The target was an ArsR family transcriptional regulator from Haloferacales, or possibly one domain of it. The site was largely helical, combining an exposed hydrophobic surface with polar and charged side chains.

Target sequence: MSNPTTAQSDIGESLGHTLKDPAQSGILSVLIREAGYELNPSRICKQAGLDLETFYENIDELEESGLVQYTYIVGNGPVYEVDRSNLSSAIEALA

Starting binder, a 64-residue minibinder: SPLEDYEKALRLMKIIEKVIDKIGTPENAALFVALMDNAMKDVTLPEHRKELEKIKKRLKKKLQ

Predicted starting complex, target first:
């Protein structure tokens, strides 16, 4: 009944989709490149060359895939980061 | 162990190369570069990192 390869296959498909979507590629590349900084939506958009509308249209999919996560900072809103373990798993699943 | 970290990075770089060959474009090049940096993030020995940087440089040329 359970299918353990489905979860890994799903995140690989998610990374594959991200690679084909310019907005999601831009967001994810910024989150990987600027890891260690406090990356709120405004800062991500500045670095990725996106407007906030495009960011919000895309960020939920990245979060739901497990590639991206956030922590809410009161007074500053969400701060996003890549899940590096899940990213490595997603790369492996692309094979 | 440093050797295991290096071997994992090599495996991930080979997978990334195959994906670059299939769907790599200048438009998604920045993400592929980030994926390669992530693949080698835990590799600590300078000689291992030097070899991975050679692979990264070669793969970046494919994305031109």
């Amino acid at each position: 009944m359970s299918n353990p390869t489905t979860a890994q296959s799903d995140i690989g498909e998610s990374l594959g989709h991200t690679l084909k979507d310019p907005a999601q590629s831009g967001i994810l590349s910024v989150l990987i490149r600027e890891a260690g900084y406090e990356l709120n939506p405004s800062r991500i958009c500045k670095q990725a060359g996106l407007d906030l509308e495009t960011f919000y249209e895309n960020i939920d999919e990245l979060e739901e895939s497990g590639l991206v996560q956030y922590t809410y900072i009161v007074g500053n809103g969400p701060v996003y980061e890549v899940d590096r373990s899940n990213l490595s798993s997603a790369i492996e699943a692309l094979a | 162990s440093p050797l295991e970290d290096y071997e994992k990075a090599l495996r991930l770089m080979k997978i990334i190369e195959k994906v670059i060959d299939k769907i790599g474009t200048p438009e998604n090049a920045a993400l592929f570069v980030a994926l390669m940096d992530n693949a080698m993030k835990d590799v600590t020995l300078p000689e291992h990192r030097k070899e991975l940087e050679k692979i990264k440089k070669r793969l970046k040329k494919k994305l031109q």

The binder's first two helices faced target residues from Thr18 to Ile32 and from Arg84 to Ala95. All structures and binding outcomes described here were computed rather than measured. Each variant was built on and compared with the template, meaning the best design so far.

The first change, p.Phe32Tyr, replaced a ring in the binder's second helix that lay against target Leu19. According to the prediction, this variant bound far worse than the template. Tyrosine kept the contact, but binder Ile23 and Leu35 lost theirs with target Leu19 and Leu15, respectively. The added hydroxyl probably disturbed a closely fitted hydrophobic cluster.

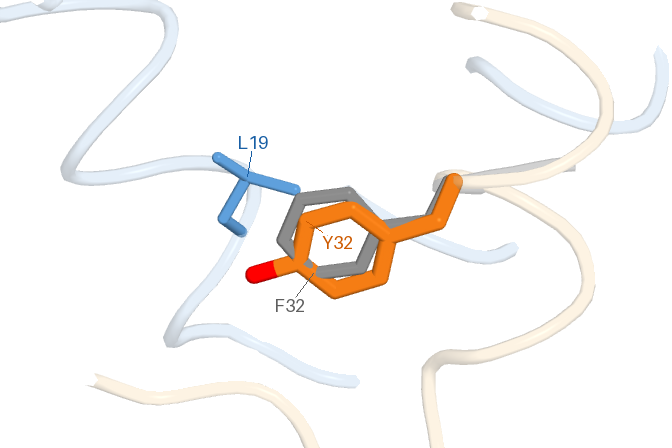
The p.Phe32Tyr change beside target Leu19, with the old side chain gray, the new one orange and the target blue. The close-ups each come from a single predicted structure, whose polar contacts are dashed; the text counts only contacts that most of the models share.

In the first helix, p.Val19Gln replaced a valine resting on target Leu94. By the model's reckoning, the variant was a stronger binder, and it became the template. Glutamine touched the same leucine, so the contacts did not explain the gain, although a longer, uncharged side chain may have fitted better.

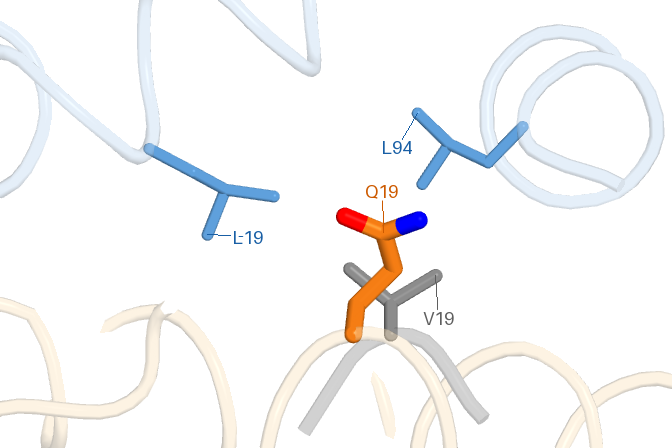
The p.Val19Gln change with target Leu19 and Leu94.

The p.Asn38Ala change removed a second-helix amide that hydrogen-bonded to target Arg84 and Ser88 and touched Leu87. Judged against the template, it conferred improved predicted binding and was carried forward. Alanine only grazed target Ile32 and Leu87, while binder Lys8 gained a hydrogen bond to target Ser88. The amide's bonds may not have repaid the cost of shedding water beside hydrophobic residues.

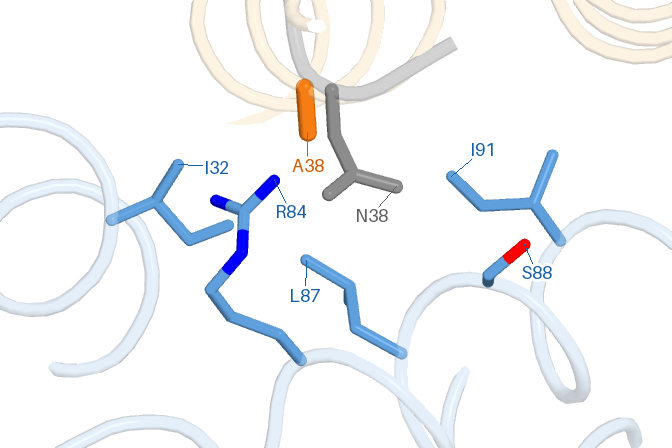
The p.Asn38Ala change among target Ile32, Arg84, Leu87, Ser88 and Ile91.

The binder was next changed by p.Tyr6Phe, at a first-helix position with no lasting target contact. What followed for predicted binding was essentially no net effect, and the template stood. Phenylalanine likewise stayed clear of the target.

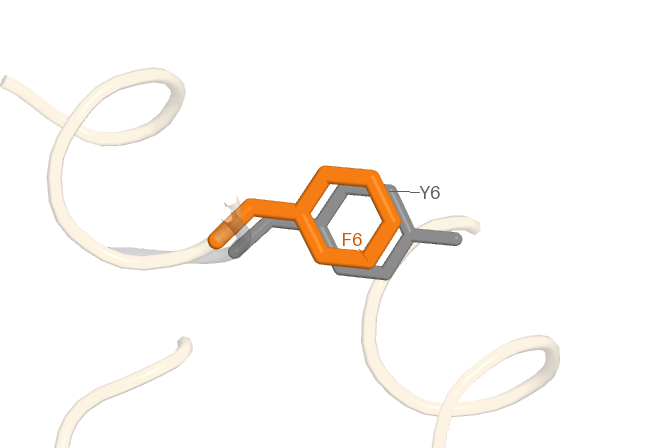
The p.Tyr6Phe change, with no target residue near enough to draw.

The p.Gln19Arg change replaced the glutamine lying on target Leu94. In the model, it seemed to hurt greatly. Arginine hydrogen-bonded to the backbone of target Leu94 and Ala95, but binder Lys8, Leu12 and Ile16 lost contacts with target Ser88, Glu92 and Ile91, respectively. Accommodating the long, charged side chain may have loosened the rest of the helix from the target.

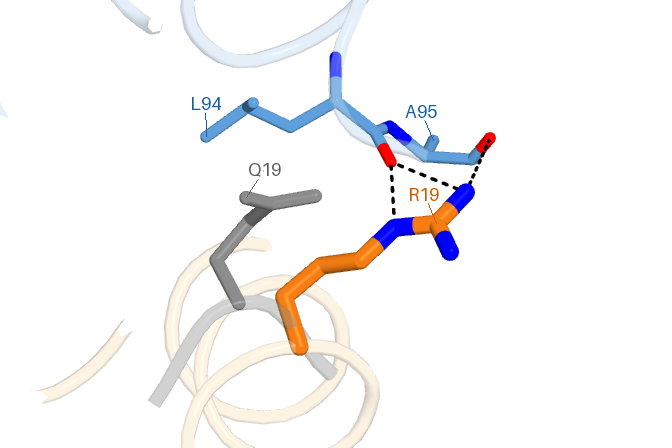
The p.Gln19Arg change with target Leu94 and Ala95.

One variant combined p.Ile23His, p.Ala34Glu and p.Asp42Tyr. The isoleucine had lain on target Leu19 and Lys20, the alanine on Ser29 and Ile32, and the aspartate had brushed Arg84. The computed verdict was probable impairment, and a large one. Histidine barely reached target Lys20, glutamate added a contact with Arg33, and tyrosine found no steady partner. Lost hydrophobic cover or crowding at binder position 34 could have been responsible.

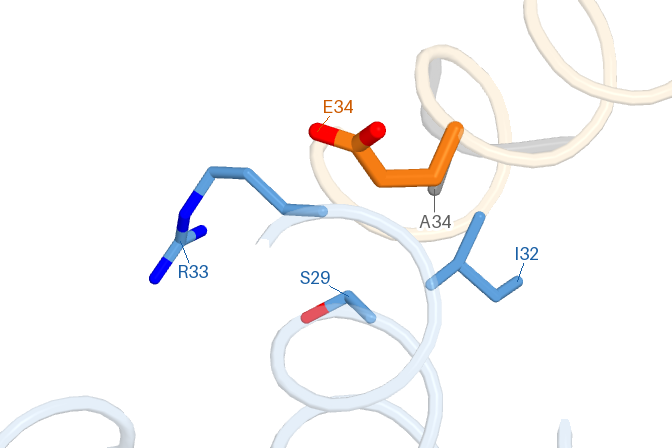
The p.Ala34Glu change with target Ser29, Ile32 and Arg33.

Next came p.Lys8Arg, p.Gln19Val and p.Ala30Asp, replacing residues that respectively bonded to target Ser88, rested on Leu94 and skimmed Ser29. According to the prediction, the variant bound worse than the template. Arginine lost the hydrogen bond, valine touched target Ile91, Leu94 and Ala95, and aspartate formed a salt bridge with Arg33. Binder Arg11 and Leu12 both left target Glu92, a loss that may have outweighed the new contacts.

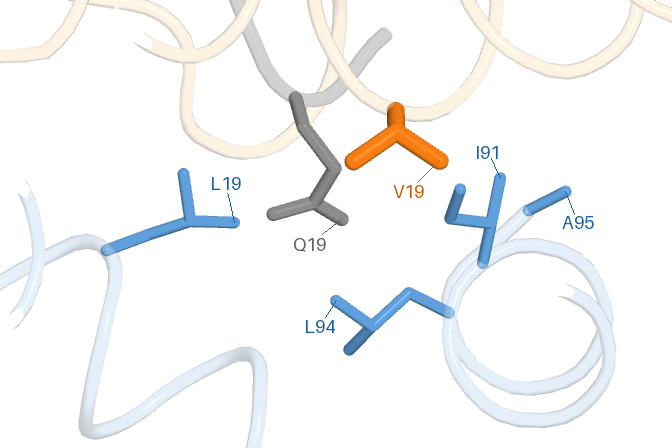
The p.Gln19Val change with target Leu19, Ile91, Leu94 and Ala95.

The p.Ala34Ile change enlarged the second-helix residue facing target Ser29 and Ile32. By the model's reckoning, the variant was a far weaker binder. It could not be placed on the target with confidence, so its contacts were unknown. A branched side chain plausibly needed more room than the helices allowed.

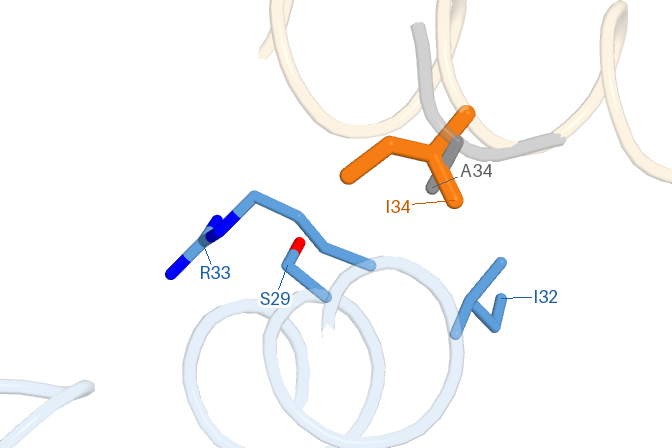
The p.Ala34Ile change near target Ser29, Ile32 and Arg33.

Another variant carried p.Leu31Ile, p.Phe32Tyr and p.Ala38Leu. The leucine had nestled among target Leu19, Ser25, Leu28 and Ser29, the phenylalanine had touched Leu19, and the alanine had grazed Ile32 and Leu87. Judged against the template, the set conferred greatly diminished predicted binding. Positions 31 and 32 kept their partners, and the new leucine reached target Arg84 and Leu87, but binder Asn28 lost its hydrogen bond to the backbone of target Leu19. The tyrosine, already unfavorable alone, might have sufficed to explain the result.

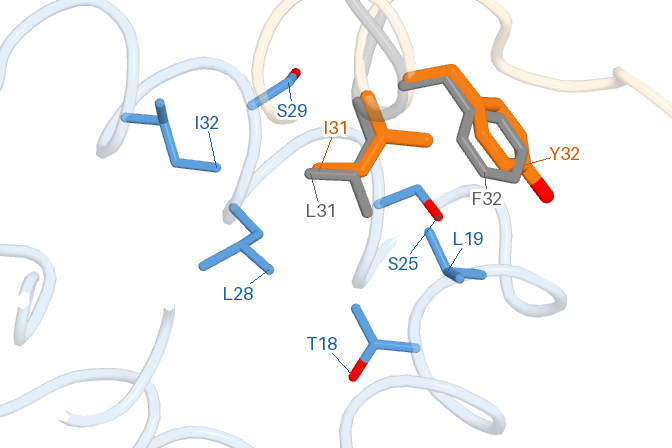
The p.Leu31Ile and p.Phe32Tyr changes with target Leu19, Ser25, Leu28 and Ser29.

The binder was then changed by p.Ala30Pro, p.Lys41Arg and p.Glu47Lys. The alanine had skimmed target Ser29, the loop lysine had lain against the like-charged Arg84, and the third-helix glutamate had no regular partner. Predicted binding showed about no net effect, and the template was kept. Contacts were unchanged, and position 41 still set one positive charge beside another.

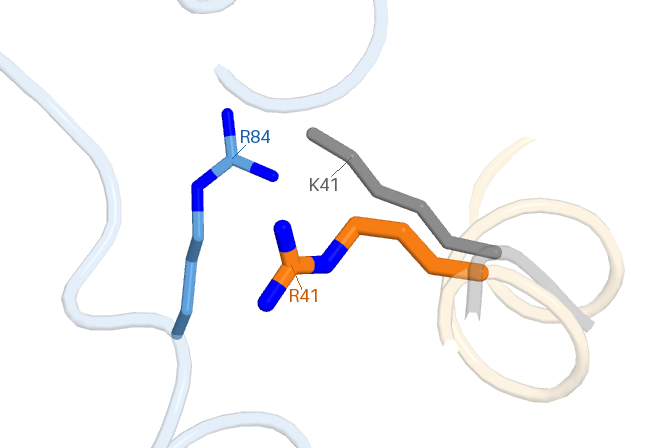
The p.Lys41Arg change beside target Arg84.

The p.Ala34Tyr change put a ring where alanine had met target Ser29 and Ile32. It seemed to hurt badly in the prediction. Tyrosine reached target Ile32 and Leu87, but the binder shifted, breaking the bonds from its Lys8 and Arg11 to target Ser88 and Glu92. As with isoleucine, bulk was the likely difficulty.

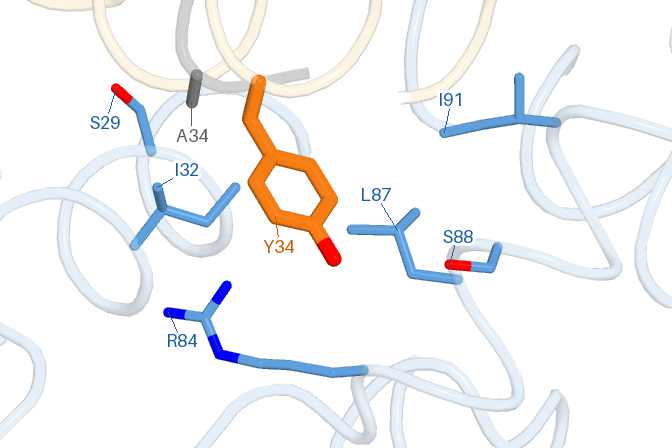
The p.Ala34Tyr change with target Ser29, Ile32, Leu87 and Ile91.

The changes p.Leu31Phe, p.Phe32Tyr and p.Leu35Phe altered the center of the second helix. The first two positions had shared target Leu19, and the third had touched Leu15, Leu87 and Ile91. The computed outcome was probable impairment, again large. Binder Phe31 spread as far as target Ile91, Tyr32 stayed on Leu19 and Phe35 lost Leu15, while the first helix lost contacts with target Ser88, Ile91 and Glu92. The rings may have overfilled the interface, though the tyrosine again confounded the reading.

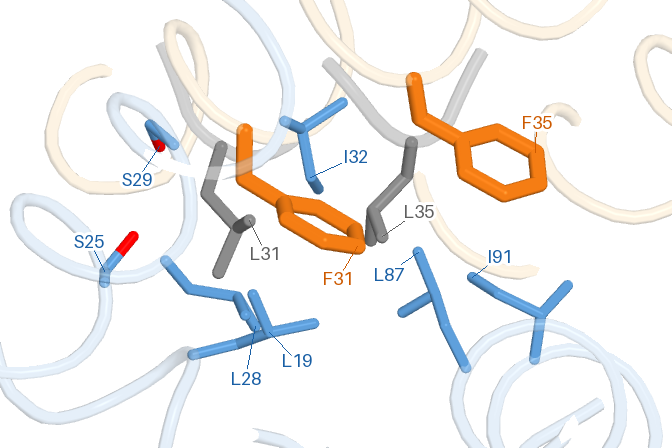
The p.Leu31Phe and p.Leu35Phe changes with target Leu19, Leu28, Ile32, Leu87 and Ile91.

A further variant joined p.Leu12Gln, p.Glu27Asp and p.Ala38Phe. The leucine had rested on target Ile91 and Glu92, the loop glutamate on Pro22, and the alanine lightly on Ile32 and Leu87. According to the prediction, it bound better than the template, which it replaced. Glutamine kept both contacts and added hydrogen bonds to target Ser88 and Glu92, aspartate stayed on Pro22, and phenylalanine covered Arg84, Leu87, Ser88 and Ile91. Both polar pairing and fuller packing could have contributed, but neither was tested alone.

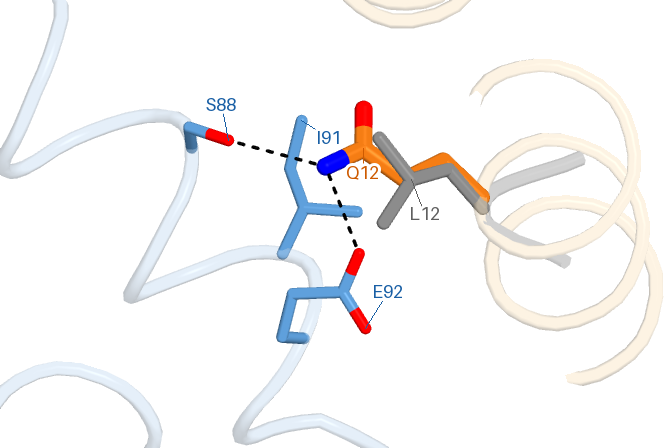
The p.Leu12Gln change with target Ser88, Ile91 and Glu92.

The p.Arg11Thr change replaced the first-helix arginine that formed a salt bridge with target Glu92. By the model's reckoning, the variant was about as good a binder as the template, which was retained. Threonine made no lasting contact, suggesting that the bridge was worth little, as is common where water competes.

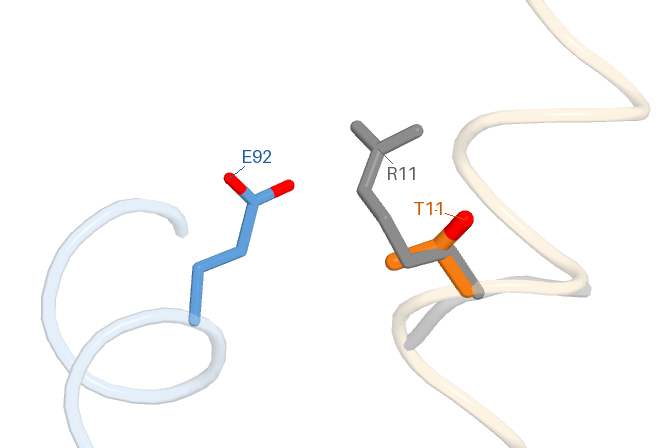
The p.Arg11Thr change near target Glu92.

The next set was p.Lys8Arg, p.Asp27Thr and p.Leu31Gln. The lysine had bonded to target Ser88, the aspartate had touched Pro22, and the leucine had sat among Leu19, Ser25, Leu28 and Ser29. Judged against the template, these conferred much diminished predicted binding. Arginine only brushed target Ser88 and Glu92, threonine left Pro22, and glutamine held only Ser25, with a hydrogen bond. Binder Asn28 also lost target Leu19. A polar group in the hydrophobic center was a plausible, though unisolated, cause.

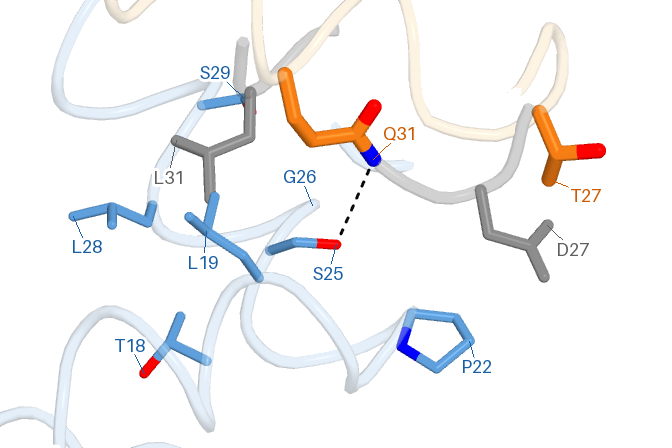
The p.Leu31Gln and p.Asp27Thr changes with target Leu19, Pro22, Ser25, Leu28 and Ser29.

The binder was also changed by p.Gln19Arg, p.Ile23Tyr and p.Phe38Tyr. The glutamine had touched target Leu94, the isoleucine Leu19 and Lys20, and the phenylalanine the patch around Leu87 and Ile91. What followed for predicted binding was impairment. Arginine again bonded to the backbone of target Leu94, binder Tyr23 lost target Leu19, and binder Tyr38 bonded to the backbone of target Arg84 but traded Ile91 for Ile32. Reduced hydrophobic cover may have added to the arginine's earlier penalty.

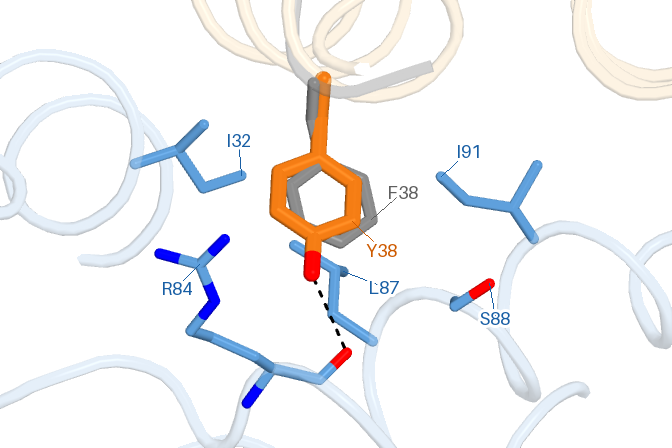
The p.Phe38Tyr change with target Ile32, Arg84, Leu87, Ser88 and Ile91.

The p.Gln19Leu change replaced the glutamine on target Leu94 with a hydrocarbon side chain. In the model, it seemed to do almost nothing, and the template stayed. Leucine kept the contact, implying that the amide was not essential.

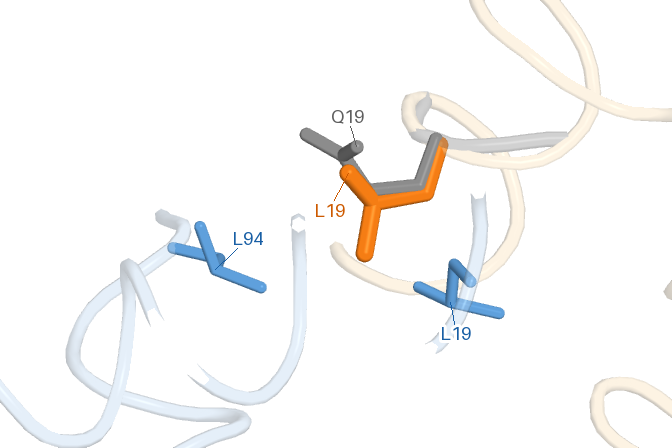
The p.Gln19Leu change with target Leu19 and Leu94.

The best design carried p.Leu12Gln, p.Val19Gln, p.Glu27Asp and p.Asn38Phe relative to the start. It was predicted to bind far better, through a confidently modelled interface.

Final binder: SPLEDYEKALRQMKIIEKQIDKIGTPDNAALFVALMDFAMKDVTLPEHRKELEKIKKRLKKKLQ

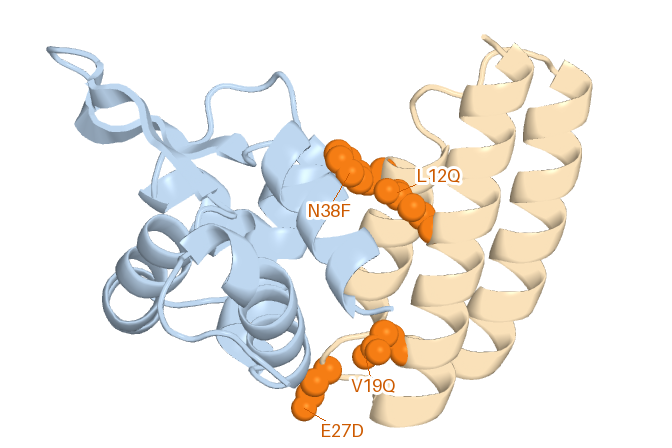
The final complex, with the target pale blue, the binder pale orange and side chains differing from the start as orange spheres.

The predictions favored a hydrophobic center, with binder Ile23, Leu31 and Phe32 around target Leu19, and binder Leu35 and Phe38 over target Leu87 and Ile91. Binder position 34 was best left as alanine, and position 19 suited glutamine or leucine. At the polar edge, the best design set its Lys8 and Gln12 against target Ser88 and Glu92, and its Asn28 against the backbone of target Leu19, while its Arg11 salt bridge appeared dispensable. The predictions argued against tyrosine at binder position 32, bulk at 34, arginine at 19 and, less directly, a polar side chain at 31. New hydrogen bonds generally did not appear to compensate for disturbed packing.